# Substitutions in a nanobody against the p-cumate dioxygenase small subunit

Target, the p-cumate dioxygenase small subunit from Pseudomonadota: MTISTEKTQSWVSQDIEQFLYREAALLDDWKLDEWLALFTDDCAYIIPSTDKPWGSPKDTLVFVDDNRIRLEGRVRRLKNKTAHREFPHSRTRHFVSNVLLAAETPTGDAKVQANFQVYRFKEGSTEPFIGTYRYVLTRLDGEIRIRRKYAILDLENLRGQGAVSIIL

Starting nanobody, numbered sequentially: QVQLVESGGALVQPGGSLRLSCAASGFNVKKNIMRWYRQAPGKEREWVAGMIVIFDDPSYEDSVKGRFTISRDDARNTVYLQMNSLKPEDTAVYYCNVYKGTQYWGQGTQVTVSS

The predicted pose of the binder on its target:
């Protein structure tokens, strides 16, 4: 007897869009525990370096390369900065657009791409982050979850250079 | 243990073609970003091509666009660099690369383009 019961995992573009908009809202509200709950146990969150698209060995930086454990650590660190009130969270705005269901994996996960603009506002400065998202999305218990998130920055020269300290 | 082994380098005439291979072990290339670099004598190692493998999303350094193609064979856990219309300026040792907490490099394979 062969049972494959994955029929409830069909992908509707509007559901994907609403999910990405919900993720953006969670990040802008700094609801990081709720944001982290969107990820699977086997997840990855990756921001490749951009000095040239992939850098020289001397300049090869990966801004973020987190598995689940490291992502949990990142969230804890971002939450602990409020213990003193000397490091309030930057105000951010995540704009997500051009959301495309590009393909499905053999296991039925959605490969999704989108454009992003994320602005970080702190003490009179505005720092833009512009690029493309790539997601692998799955369903667990009927809910959309993130298996992989890539934030690929398009800028050759990052102004305000250094580590990417916010979540994109 | 992460390992990368490059092969396919050779001496070729200008205008010729080569296909380099990067056989990977200790990780799944499909779940990673794979890159090719090269280093000419007396120069810094420079990026040539890269791919977000699961998305089949390649990118190239400007001087090789249209001549070089990065590809993969998931069953063999291998990434390729097809190099066409080779020029003397492409002479270098070519390295495969992955970042997994730190940089991992293969031993390199020599490509020489000369008459």

All structures and binding effects described here were computed, not measured.

## Step 1: p.Phe55Tyr + p.Lys100Phe

With p.Phe55Tyr + p.Lys100Phe, the nanobody was predicted to bind more weakly than the starting design, which remained the reference. Its CDR2 Phe55 had packed against target Lys111, Arg134, Tyr135, Val136 and Tyr150, while CDR3 Lys100 only grazed target Asp65. The variant could not be placed reliably. An added hydroxyl may fit poorly at position 55, but either substitution could have been responsible.

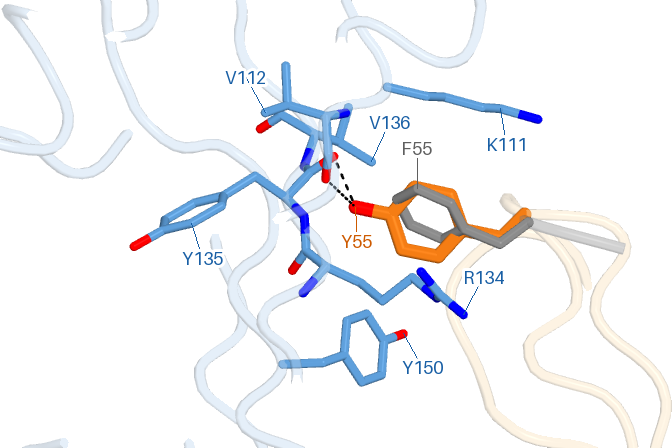
Position 55 (p.Phe55Tyr) near target Lys111, Arg134, Tyr135, Val136 and Tyr150, with the old side chain gray, the new one orange and target residues blue. Dashes in these pictures mark polar contacts in a single prediction; some don't hold up in repeat predictions, and the text doesn't count them.

## Step 2: p.Lys31Glu + p.Ser59Trp

Predicted affinity rose with p.Lys31Glu + p.Ser59Trp, and this variant became the reference. In CDR1, Lys31 had held a like charge near target Arg148, whereas glutamate formed a salt bridge with it. In CDR2, Ser59 had hydrogen-bonded to target Trp54, whereas tryptophan packed against target Thr50. Framework Arg45 lost contact with target Pro57. Relieving the repulsion plausibly helped, although neither substitution was tested alone.

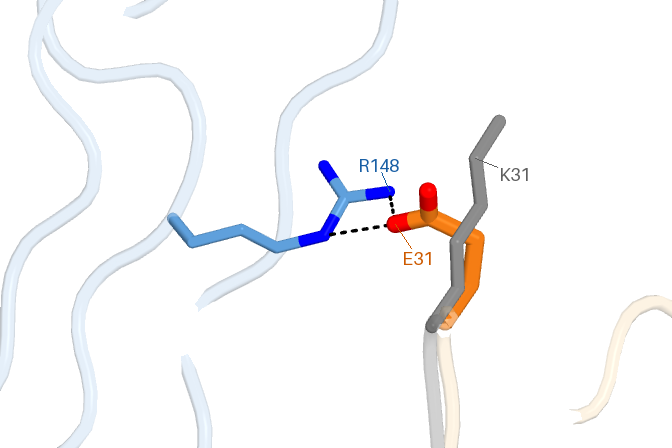
The p.Lys31Glu substitution beside target Arg148.

## Step 3: p.Ile33Leu + p.Ile54Ala

The pair p.Ile33Leu + p.Ile54Ala was strongly disfavored by the calculation and was discarded. CDR1 Ile33 had rested on target Pro48 and Tyr150, and CDR2 Ile54 had made a backbone hydrogen bond with target Lys111. No dependable pose emerged. Altered branching at position 33, lost bulk at 54, or both may have spoiled the fit.

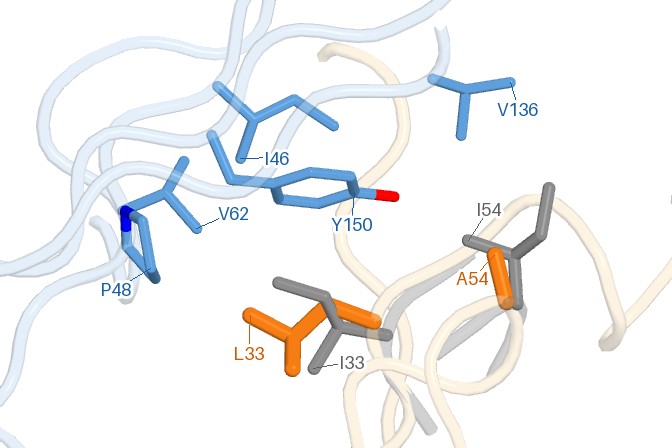
The p.Ile33Leu and p.Ile54Ala substitutions near target Pro48, Val136 and Tyr150.

## Step 4: p.Phe55Asn

On its own, p.Phe55Asn was predicted to diminish binding sharply, so the reference stood. The variant's position on the target was uncertain. A small polar amide probably could not replace the ring that had lain against target Val136, Tyr150 and their neighbors.

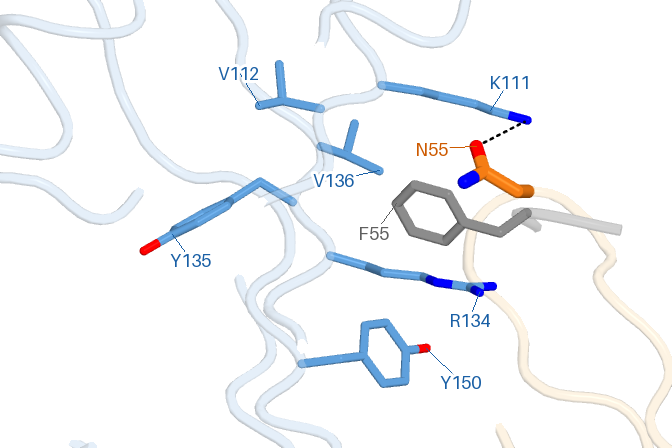
The p.Phe55Asn substitution near target Lys111, Arg134, Val136 and Tyr150.

## Step 5: p.Ile52Ala + p.Asp57Glu

Predicted affinity fell steeply with p.Ile52Ala + p.Asp57Glu, and neither was kept. In CDR2, Ile52 had packed against target Tyr150 and Ile152, and Asp57 had formed a salt bridge with target Arg134. The complex was not modelled with confidence. Glutamate preserved the charge, making lost hydrophobic bulk at position 52 the likelier cause, though this was not isolated.

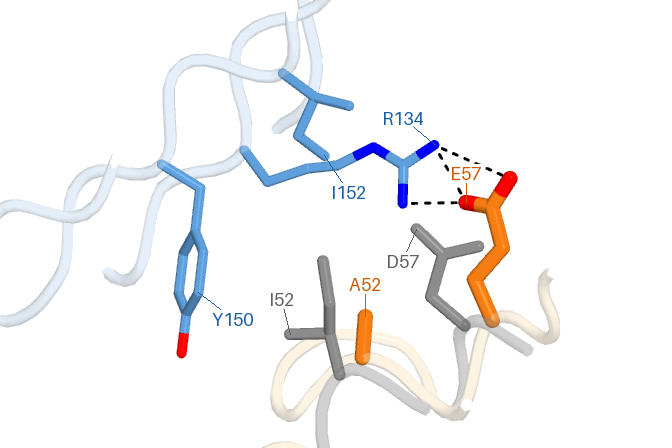
The p.Ile52Ala and p.Asp57Glu substitutions near target Arg134, Tyr150 and Ile152.

## Step 6: p.Glu31Pro + p.Arg35Gly

The calculation disfavored p.Glu31Pro + p.Arg35Gly, leaving the reference unchanged. Glu31 had paired with target Arg148, and CDR1 Arg35 had packed on target Leu61 and hydrogen-bonded to its backbone. No reliable pose was found. Proline and glycine can supply neither side-chain interaction, and either might also have disturbed the nanobody's backbone.

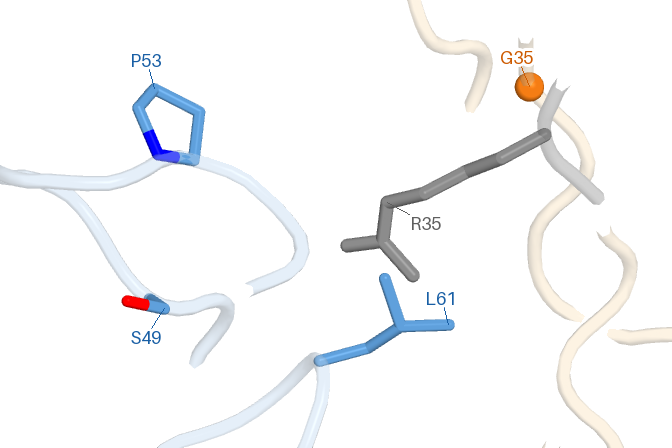
The p.Arg35Gly substitution near target Ser49, Pro53 and Leu61.

## Step 7: p.Ile33Ser

The p.Ile33Ser variant was predicted to bind more weakly and was set aside. Its placement was uncertain, but a short polar serine presumably covered target Pro48 and Tyr150 less well than isoleucine had.

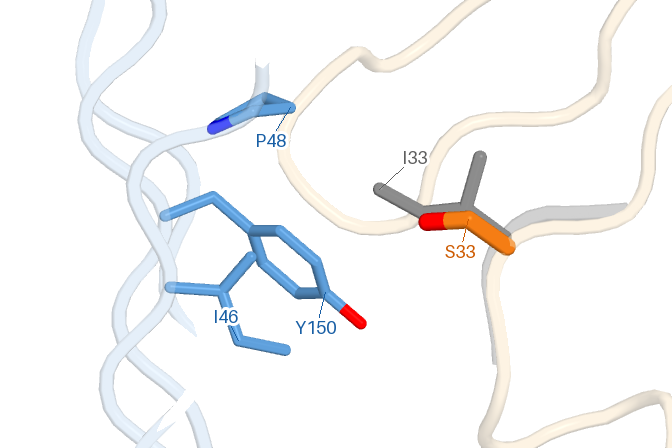
The p.Ile33Ser variant laid onto the earlier design's pose, near target Ile46, Pro48 and Tyr150.

## Step 8: p.Phe55Leu

Predicted affinity dropped markedly with p.Phe55Leu, which was not retained and yielded no trustworthy pose. Since leucine is also nonpolar, the target surface around Val136 and Tyr150 appeared to need the size or flat shape of phenylalanine as well as its hydrophobicity.

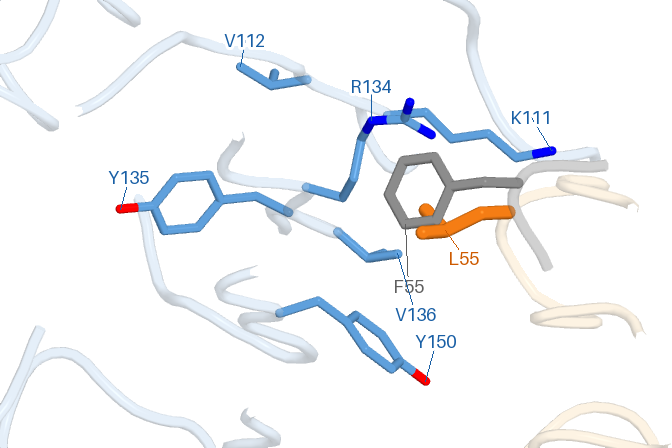
The p.Phe55Leu substitution near target Arg134, Tyr135, Val136 and Tyr150.

## Step 9: p.Arg35Leu + p.Tyr99Arg

Predicted binding was essentially unchanged by p.Arg35Leu + p.Tyr99Arg, and the reference stood. Position 35 exchanged its interactions with target Leu61 for packing on target Trp54. CDR3 Tyr99 had packed on target Val62, whereas arginine lay against target Leu61 and formed a salt bridge with target Asp65. Elsewhere, nanobody Glu31 paired with target Arg147, nanobody Ile33 and Tyr37 engaged target Trp54, and nanobody Gln103 lost a hydrogen bond. Gains and losses may have cancelled.

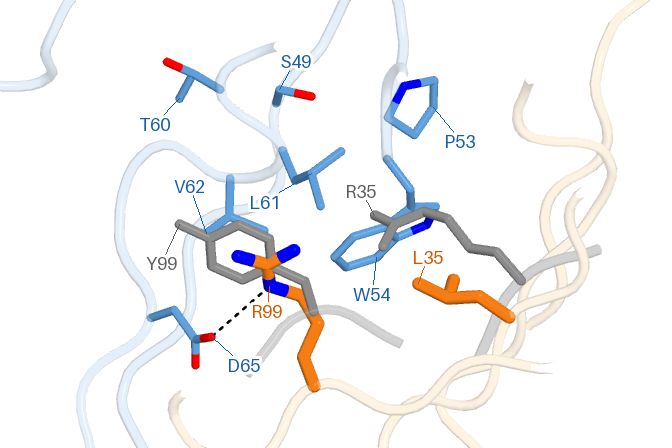
The p.Arg35Leu and p.Tyr99Arg substitutions near target Trp54, Leu61, Val62 and Asp65.

## Step 10: p.Ile54Leu

The p.Ile54Leu substitution was predicted to boost binding and entered the reference. Both residues made the backbone hydrogen bond with target Lys111, and CDR3 Gln103 lost its bond to the backbone of target Asp59. These contacts did not explain the gain.

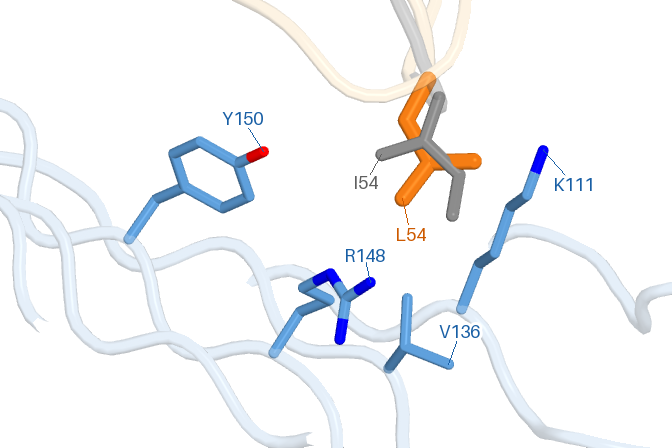
The p.Ile54Leu substitution near target Lys111, Val136, Arg148 and Tyr150.

## Step 11: p.Asp57Leu

With p.Asp57Leu, the nanobody was predicted to bind more tightly, giving a new reference. Leucine packed against target Arg134 in place of the salt bridge. Nanobody Leu54 also reached target Arg148, and nanobody Gln103 hydrogen-bonded to the backbone of target Pro57. Arginine has a long aliphatic stem, and covering it may have been worth more than an ion pair that competes with water.

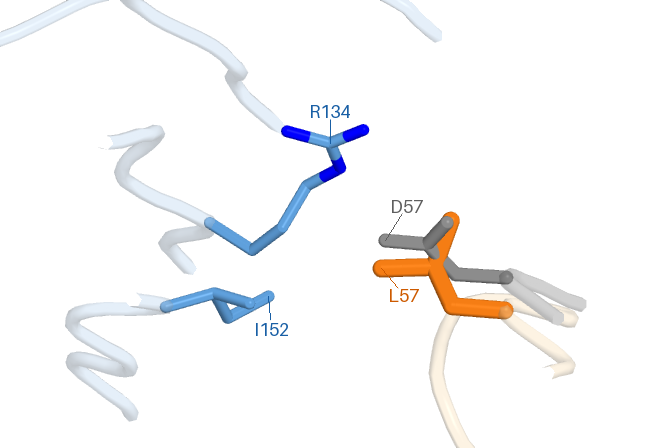
The p.Asp57Leu substitution near target Arg134 and Ile152.

## Step 12: p.Leu54Ile

The reversion p.Leu54Ile was disfavored by the calculation, so leucine stayed. Isoleucine kept the backbone bond with target Lys111 and packing on target Val136 but no longer touched target Arg148. Nanobody Arg35 and Trp47 also lost interactions, with target Leu61 and Lys52 respectively. Leucine, which branches farther from the backbone, seemed better shaped for this site.

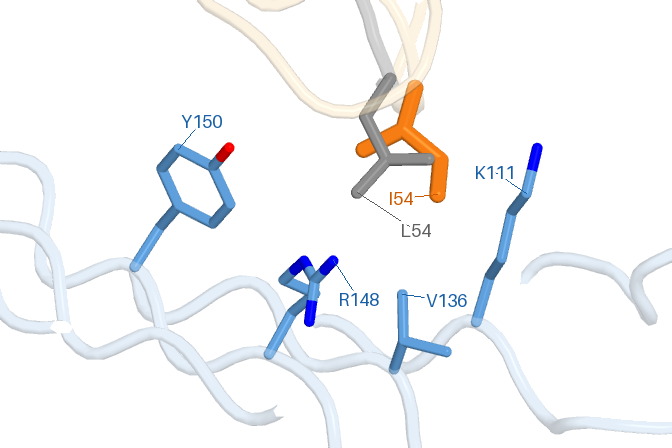
The p.Leu54Ile substitution near target Lys111, Val136 and Arg148.

## Step 13: p.Lys30Ser + p.Arg35Leu

The calculation favored p.Lys30Ser + p.Arg35Leu, and both were carried forward. CDR1 position 30 made no lasting target contact before or after. Leu35 gave up arginine's hydrogen bond but packed against target Trp54 as well as Leu61. Nanobody Trp47 left target Lys52 and joined nanobody Trp59 on target Trp54, while nanobody Tyr37 met target Pro57. This hydrophobic cluster may explain the gain, but the substitutions were not separated, and Leu35 had brought no net benefit alongside Arg99.

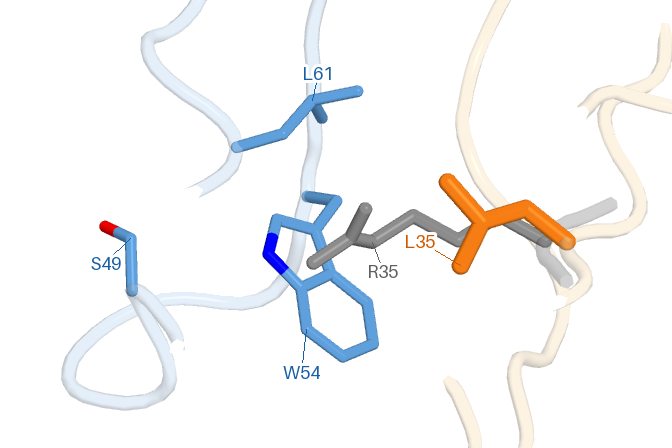
The p.Arg35Leu substitution near target Ser49, Trp54 and Leu61.

## Step 14: p.Asn32Ser

Predicted affinity held about level with p.Asn32Ser, which was not adopted. Neither side chain at this CDR1 position engaged the target consistently, in keeping with the neutral result.

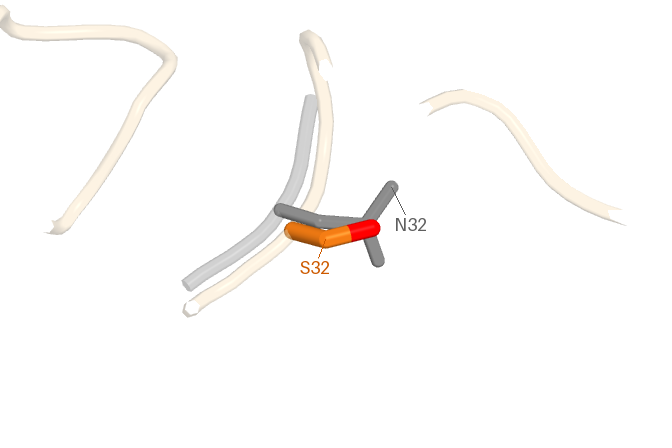
The p.Asn32Ser substitution, with no target residue close enough to draw.

## Step 15: p.Met34Phe

The calculation was largely indifferent to p.Met34Phe, and methionine was retained. Neither residue at this CDR1 position made steady target contact. Nanobody Tyr99 gained packing and a hydrogen bond with target Asp65, without evident benefit.

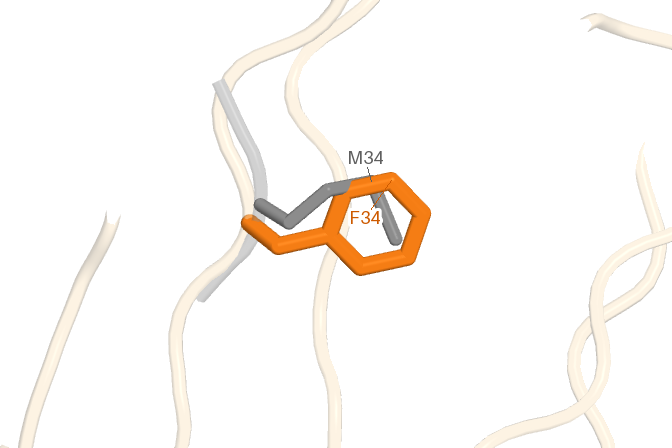
The p.Met34Phe substitution, with no target residue within drawing range.

## Step 16: p.Asn28Pro

The p.Asn28Pro variant was predicted to bind about as tightly as the reference, which was kept. This CDR1 position stayed off the interface, and proline's backbone restriction appeared to be tolerated.

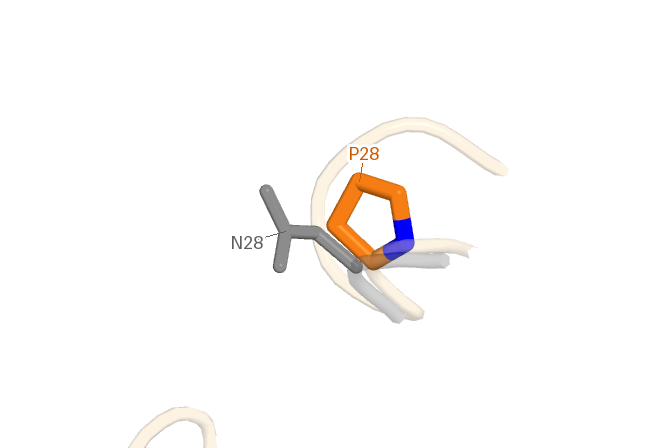
The p.Asn28Pro substitution, with no target residue near enough to show.

## Step 17: p.Leu54Ile

Applied to the reference carrying Ser30 and Leu35, p.Leu54Ile was predicted to diminish binding and was dropped. Isoleucine kept the backbone bond and packed on target Lys111 and Val136, but again lost target Arg148. Nanobody Trp59 also left target Thr50. New packing by nanobody Ile33, Phe55 and Tyr99 apparently did not compensate.

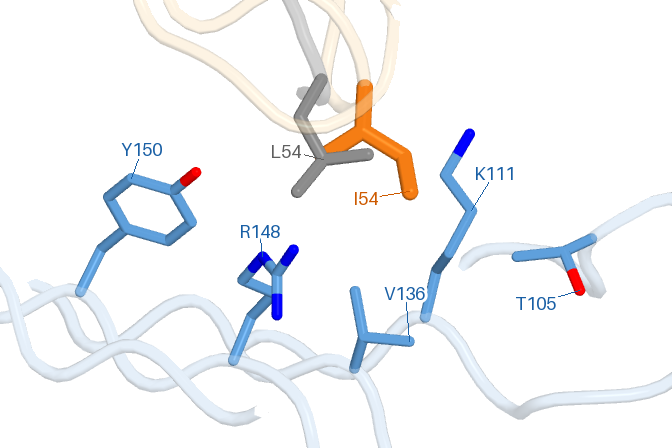
The p.Leu54Ile substitution near target Thr105, Lys111, Val136 and Arg148.

## Final design and the target's preferences

The best design came from step 13 and carried p.Lys30Ser + p.Lys31Glu + p.Arg35Leu + p.Ile54Leu + p.Asp57Leu + p.Ser59Trp. It was predicted to bind far more tightly than the starting nanobody, with a moderately confident modelled interface.

Final sequence: QVQLVESGGALVQPGGSLRLSCAASGFNVSENIMLWYRQAPGKEREWVAGMIVLFDLPWYEDSVKGRFTISRDDARNTVYLQMNSLKPEDTAVYYCNVYKGTQYWGQGTQVTVSS

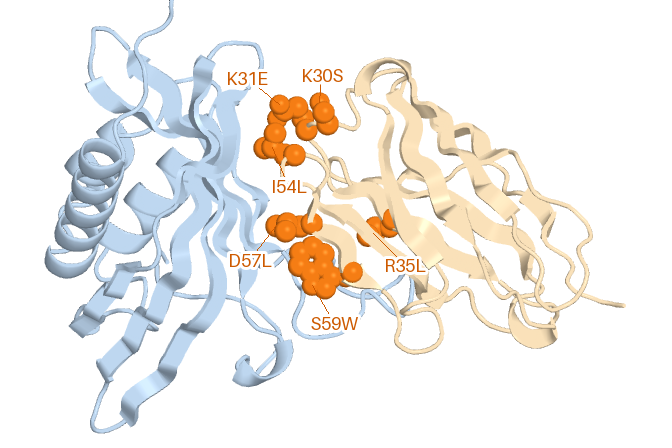
The final complex, with the target pale blue, the nanobody pale orange and side chains that differ from the start as orange spheres.

On the target's strands, the predictions favored a hydrophobic CDR2. Phe55 lay against target Arg134, Tyr135, Val136 and Tyr150, and Ile52 against target Tyr150 and Ile152. Leucine was preferred to isoleucine at nanobody position 54, beside target Val136 and Arg148, and to aspartate at 57, against target Arg134. An acidic nanobody residue 31 complemented target Arg148, though its contribution was never isolated.

On the target's loops, the favored designs used nonpolar and aromatic side chains. Nanobody Leu35, Trp47 and Trp59 surrounded target Trp54, nanobody Tyr37, Arg45 and Trp105 met target Pro57, and nanobody Tyr99 covered target Leu61 and Val62. The substitutions tried at nanobody positions 28, 32 and 34 mattered little.

The predictions argued against asparagine or leucine at nanobody position 55, serine at 33 and isoleucine at 54. With less certainty, because they came in pairs, they also disfavored tyrosine at 55, alanine at 52 or 54, proline at 31 and glycine at 35.